# Mutating a helical minibinder against a phosphotransferase

The target, a phosphotransferase family protein from Actinoalloteichus hymeniacidonis (possibly one domain of it): MRSFRDPAQWSEWVPAVLLGTPSRSMWVAVSCNRAQGHILVEGHHPARRPSLAALTTGATTEVINALRYRRRRDITVPAIGNGLEDRELLVADPGDESALVTIRNTQSILGRWSVHTHRLPELCWALKHAHGLVSGTESAAAIVPTDLAATIAGGAP

The starting binder, 71 residues long: SEKEILLEFFKQKAYELKIFRAEVKAVAEARGSGEDSEEIELAIQLMQLHIDSLERRIARLEREIEEERNQ

The site combines the target's strand residues Glu12, Trp13, Met26 and Trp27, loops carrying Ser11 and Arg49, and helical residues including Glu122 and Ile152. The binder lays two helices across it. Every structure and outcome here is a computer's forecast of the interface, with no laboratory measurement behind it.

Each design makes one mutation in the incumbent, the best binder so far, and is compared with it.

## The central strands and the Arg49 loop

Design 1. What does phenylalanine in place of the binder's Lys13 do?

Prediction: The modelled interface deteriorates sharply. From the first helix, Lys13 forms salt bridges with the target's Glu12 and Glu122, hydrogen-bonds to the Trp13 backbone and rests against Trp27. Phenylalanine can supply neither charge nor hydrogen bond, which probably explains why the variant has no reliable placement.

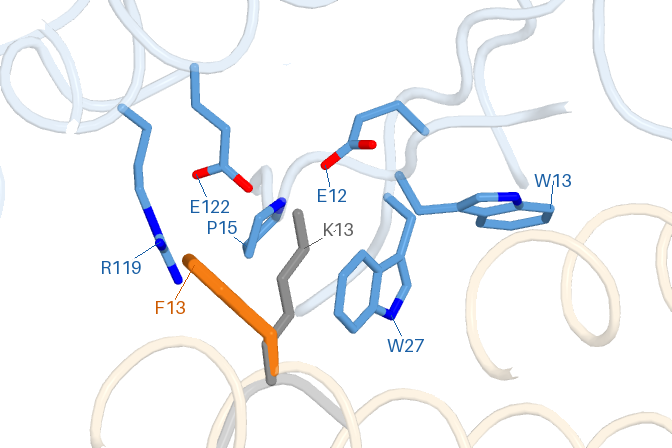
Phenylalanine in place of Lys13, overlaid on the earlier pose near Glu12, Trp27 and Glu122, with the old side chain gray, the new one orange and target residues blue. These views use one predicted model apiece and draw its polar contacts as dashes; the text follows the consensus of the predictions, so the two can differ.

Design 2. How does lysine in place of His50, on the binder's second helix, fare?

Prediction: It underperforms badly in silico. His50 hydrogen-bonds to the backbone of the target's Ser11 and lies against Glu12 and Trp13. With lysine, the binding mode becomes uncertain, so a nearby glutamate is apparently not enough to make a long, positive side chain welcome.

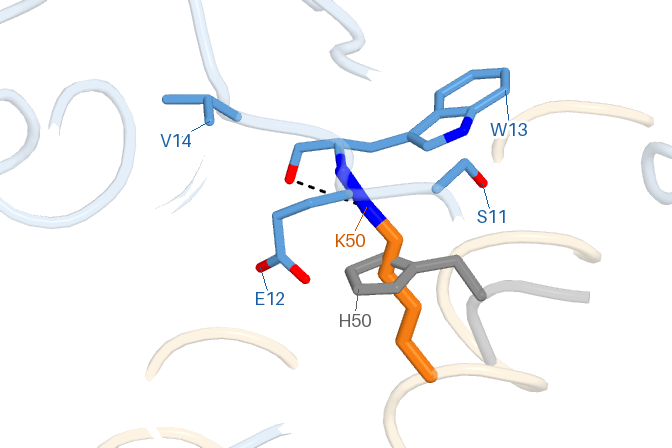
Lysine in place of His50, with the target's Ser11, Glu12 and Trp13.

Design 3. What about the opposite charge, glutamate in place of His50?

Prediction: This too is expected to hurt greatly, and no dependable pose emerges. Glutamate cannot donate a hydrogen bond to the target's Ser11 and may repel Glu12, although the lysine result suggests that the sign of the charge is not the whole explanation.

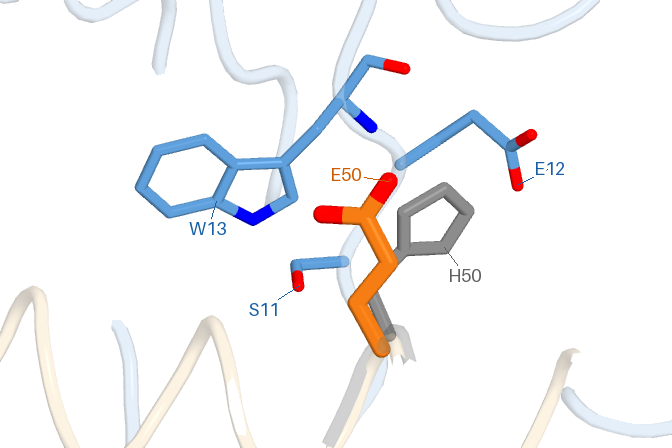
Glutamate in place of His50, laid onto the earlier pose beside the target's Ser11, Glu12 and Trp13.

Design 4. What follows from arginine in place of Glu39, on the binder's second helix?

Prediction: The modelled interface becomes far worse. Glu39 lies along the target's Arg49 and forms a salt bridge with it. Arginine would set two positive charges together, a plausible reason why the binder no longer docks convincingly.

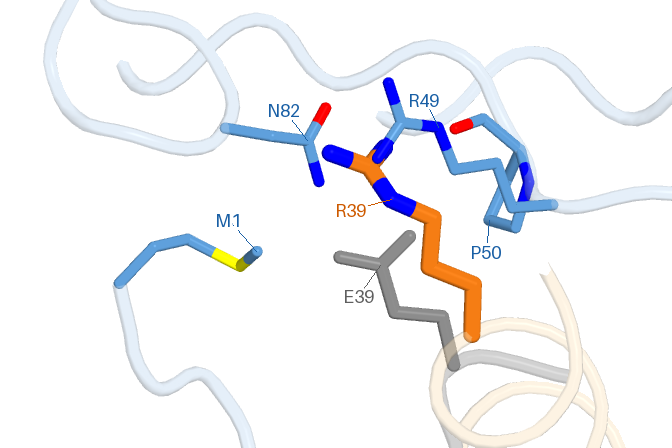
Arginine in place of Glu39, overlaid on the earlier pose near the target's Arg49, Pro50 and Asn82.

Design 5. How does a hydrophobic choice, isoleucine in place of His50, compare?

Prediction: It falls far behind the incumbent in silico, with no trustworthy pose. Isoleucine's side chain cannot hydrogen-bond to the target's Ser11, and its branched shape may fit poorly where the flat ring meets Glu12 and Trp13.

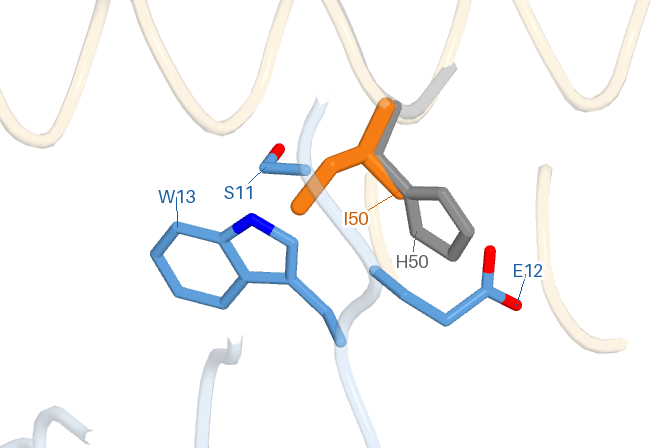
Isoleucine in place of His50, laid onto the earlier pose with the target's Ser11, Glu12 and Trp13.

## The helical edge

Design 6. What is the effect of glycine in place of Ile5, near the start of the binder's first helix?

Prediction: The modelled interface holds roughly level. Ile5 touches the target's Ile152 and Ala153, whereas glycine makes no lasting contact, so this peripheral packing seems dispensable. The starting binder remains the incumbent.

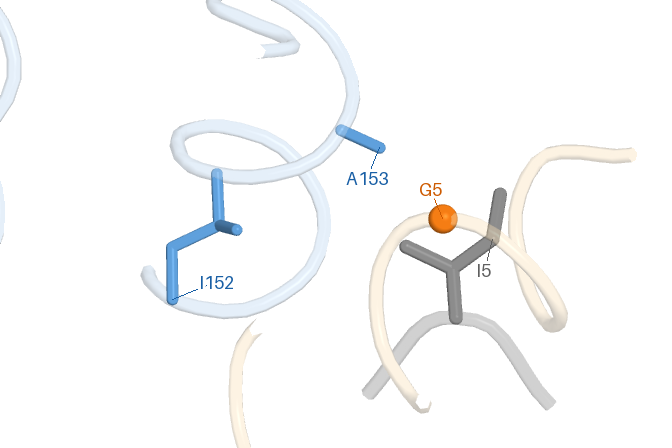
Glycine in place of Ile5, with the target's Ile152 and Ala153.

## Along the binder's second helix

Design 7. What happens with tryptophan in place of the binder's Leu46?

Prediction: A large deterioration is expected. Leu46 nestles against the target's Phe4, while the tryptophan variant finds no convincing position. Both residues are hydrophobic, so the bulk of the double ring is the likelier problem.

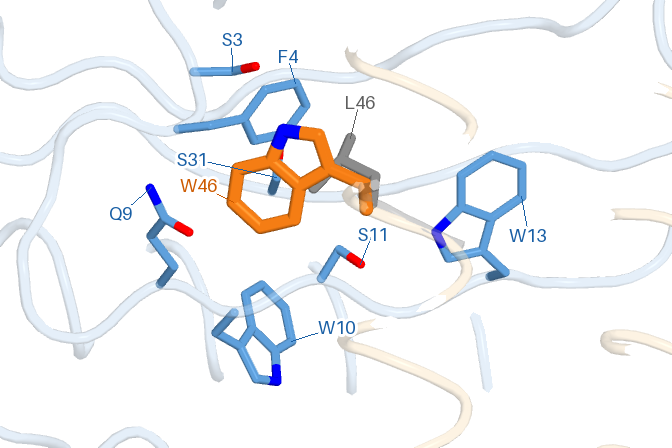
Tryptophan in place of Leu46, overlaid on the earlier pose among the target's Phe4, Ser11 and Trp13.

Design 8. And tryptophan in place of the binder's His50?

Prediction: It underperforms by a wide margin in silico, leaving the pose in doubt. Like histidine, tryptophan has a ring that can donate a hydrogen bond, but it may be too large for the space by the target's Ser11, Glu12 and Trp13.

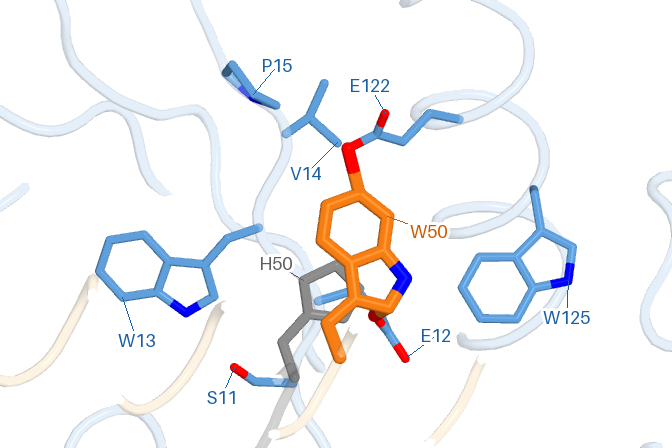
Tryptophan in place of His50, with the target's Ser11, Glu12, Trp13 and Trp125.

Design 9. What comes of asparagine in place of the binder's Asp36?

Prediction: The mutation is expected to hurt severely. Asp36 sits against the target's Arg49 in a salt bridge. Asparagine is almost the same shape but neutral, and the variant cannot be placed reliably, which points to the negative charge as the important feature.

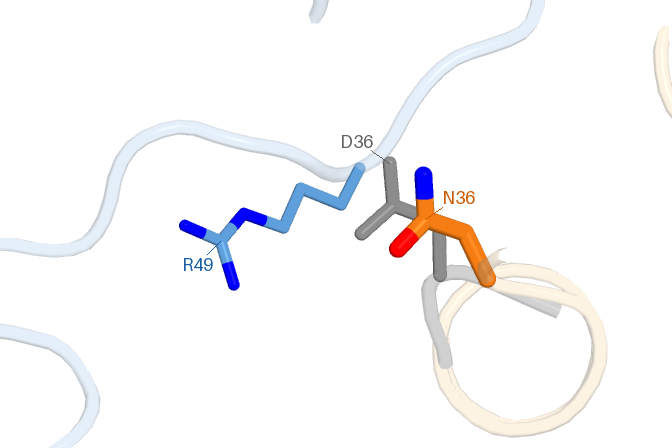
Asparagine in place of Asp36, laid onto the earlier pose beside the target's Arg49.

Design 10. How does glutamine in place of the binder's His50 perform?

Prediction: Again the modelled interface deteriorates greatly, and the docking is uncertain. Glutamine could in principle replace the hydrogen bond to the target's Ser11, so fit seems to matter here beyond polarity alone.

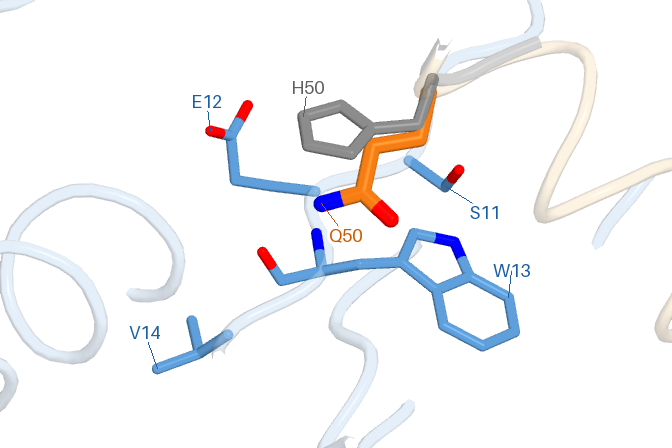
Glutamine in place of His50, overlaid on the earlier pose near the target's Ser11, Glu12 and Trp13.

Design 11. What does tyrosine in place of the binder's Asp36 do?

Prediction: It does far worse in silico and yields no credible pose. An aromatic ring can stack on arginine, but tyrosine, like asparagine, gives up the salt bridge to the target's Arg49. That shared loss is the simplest explanation for both results.

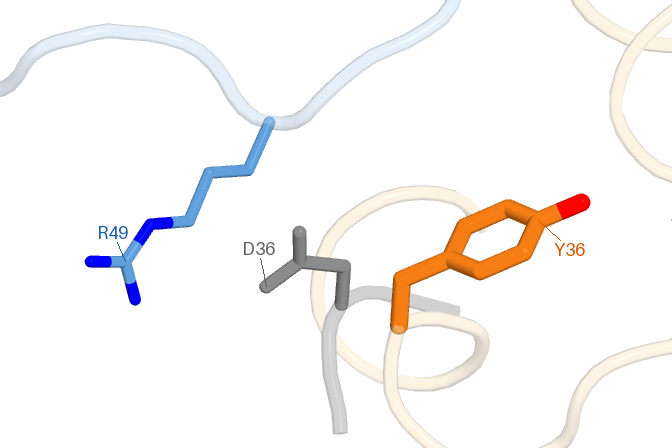
Tyrosine in place of Asp36, laid onto the earlier pose with the target's Arg49.

## Around the target's Trp27 and Trp13

Design 12. What changes with aspartate in place of Glu16, on the binder's first helix?

Prediction: The modelled interface improves. Aspartate keeps the charge on a side chain one carbon shorter and leans on the target's Trp27 just as glutamate does. Elsewhere, the binder's Glu2 loses touch with the target's Ala149. These contacts do not explain the gain. This design becomes the incumbent, and Asp16 is carried forward.

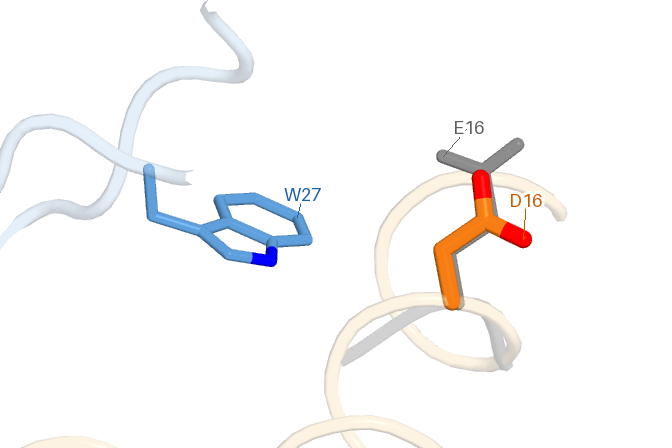
Aspartate in place of Glu16, with the target's Trp27.

Design 13. How about aspartate in place of Ala43, on the binder's second helix?

Prediction: It is expected to hurt a great deal. Alanine only grazes the target's Trp13 and His44, yet with aspartate the binder has no well-defined pose. A larger, charged group may be crowded here and cut off from water.

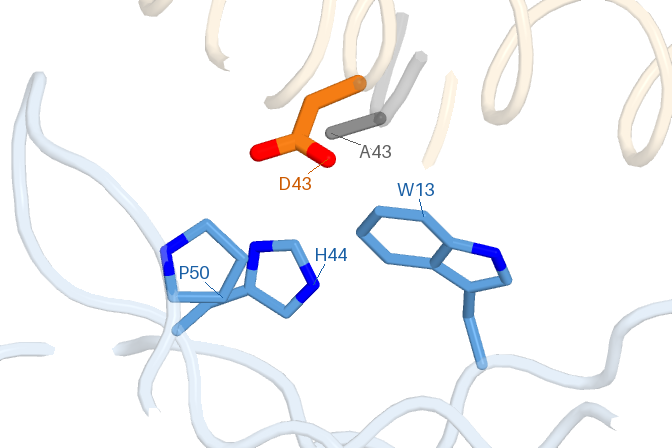
Aspartate in place of Ala43, with the target's Trp13, His44 and Pro50.

## From the loops to the strands

Design 14. What results from tyrosine in place of the binder's Glu39?

Prediction: It outperforms the incumbent in silico. Tyrosine still lies against the target's Arg49, but loses the salt bridge and a hydrogen bond to Asn82 that glutamate makes in the incumbent. The binder's Phe20 gains contacts with the target's His45 and Pro46, and its Val24 also reaches Pro46. Meanwhile the binder's Glu2, Leu6 and Phe9 let go of Ala153, Ile152 and Arg119, respectively.

An aromatic face may suit Arg49 well. Taken with design 4, this suggests that position 39 can do without a negative charge but does not tolerate a positive one. The new incumbent carries Asp16 and Tyr39.

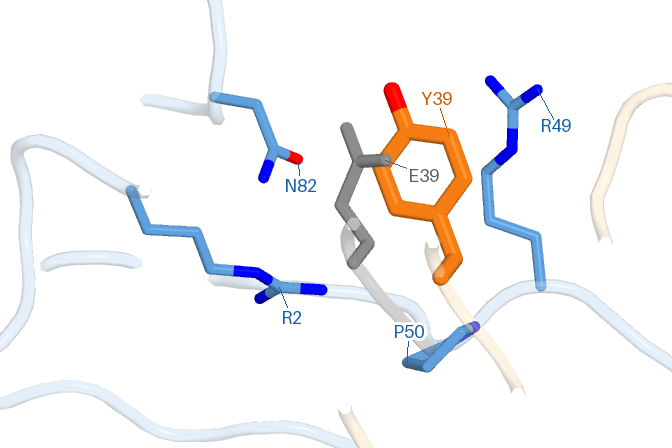
Tyrosine in place of Glu39, with the target's Arg2, Arg49, Pro50 and Asn82.

Design 15. What does alanine in place of Met47, on the binder's second helix, do?

Prediction: The modelled interface deteriorates. Alanine still touches the target's Trp13, and the binder's Leu46 now does too, but its Phe20 loses contact with the target's Met26. Methionine's longer side chain probably covers the tryptophan more fully, and it stays.

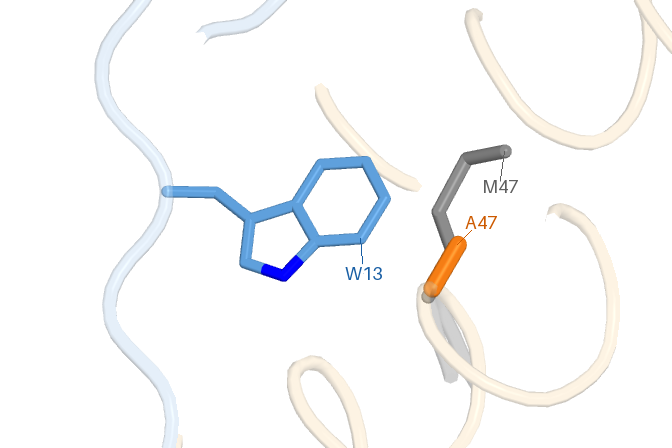
Alanine in place of Met47, with the target's Trp13.

Design 16. How does glycine in place of the binder's His50 fare?

Prediction: The mutation is expected to help. The ring's packing against the target's Glu12 and Trp13 disappears, but glycine hydrogen-bonds to Ser11 through its own backbone. The binder's Glu2 and Leu6 regain Ala153 and Ile152, while its Phe20 leaves the target's His44, His45 and Pro46. Its Lys13 also comes near the like-charged Arg119.

One reading is that this spot is tight: histidine fits, the five other side chains do not, and glycine lets the helix approach closely. Those five were tested on the starting binder, however, so the comparison is imperfect. Gly50 joins Asp16 and Tyr39 in the incumbent.

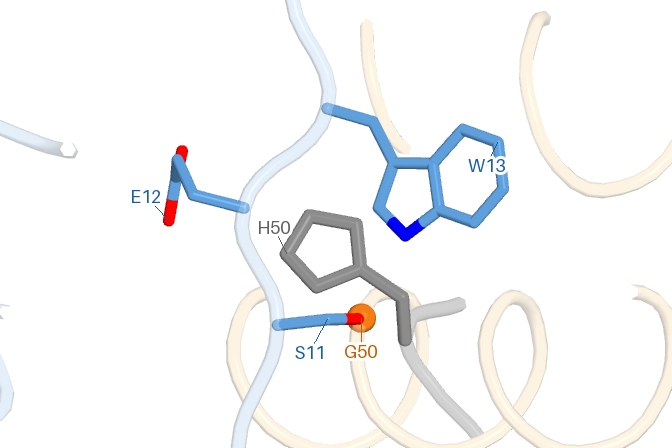
Glycine in place of His50, with the target's Ser11, Glu12 and Trp13.

Design 17. What is the effect of leucine in place of Val27, on the binder's first helix?

Prediction: The two perform about equally in silico. Valine brushes the target's Ala47 and leucine brushes Pro46, so neither seems to contribute much. Val27 is retained.

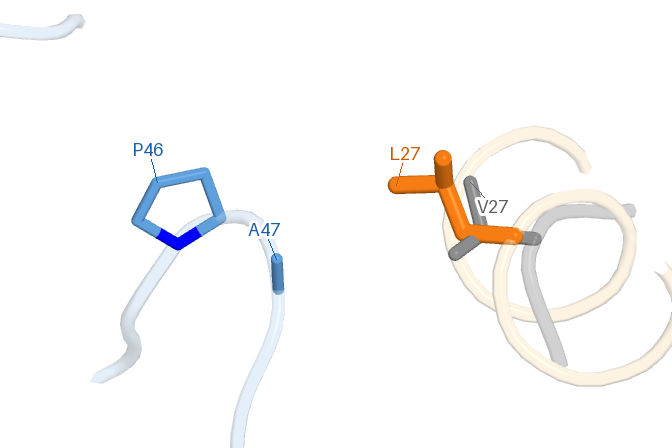
Leucine in place of Val27, with the target's Pro46 and Ala47.

## What this target wants from a binder

The best overall is design 16, with Asp16, Tyr39 and Gly50. It far outperforms the starting binder in silico, and its interface is predicted with confidence.

Its sequence: SEKEILLEFFKQKAYDLKIFRAEVKAVAEARGSGEDSEYIELAIQLMQLGIDSLERRIARLEREIEEERNQ

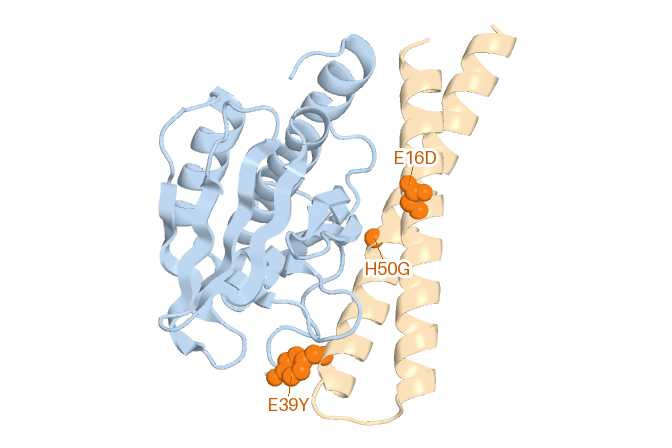
The final complex, with the target pale blue, the binder pale orange and the positions changed from the start as orange spheres.

On the binder's first helix, the predictions favor a positive, hydrogen-bonding lysine at 13, between the target's Glu12 and Glu122. They prefer aspartate to glutamate at 16, beside Trp27, and are indifferent to the changes tried at 5 and 27. The binder's Leu17 and Phe20 also cover Trp27, and its Arg57 pairs with Glu12, though these positions are untested.

On the second helix, they favor a negative charge at 36 and an aromatic tyrosine at 39, both facing the target's Arg49. Near Trp13, they favor a small alanine at 43 and medium-sized hydrophobic side chains, leucine at 46 and methionine at 47. At 50, they favor glycine, whose backbone reaches Ser11, with histidine the only side chain tolerated among those tried.

The predictions argue against removing the charge at 13 or 36, putting a positive charge at 39 or a negative one at 43, adding bulk at 46, and trimming 47 to alanine.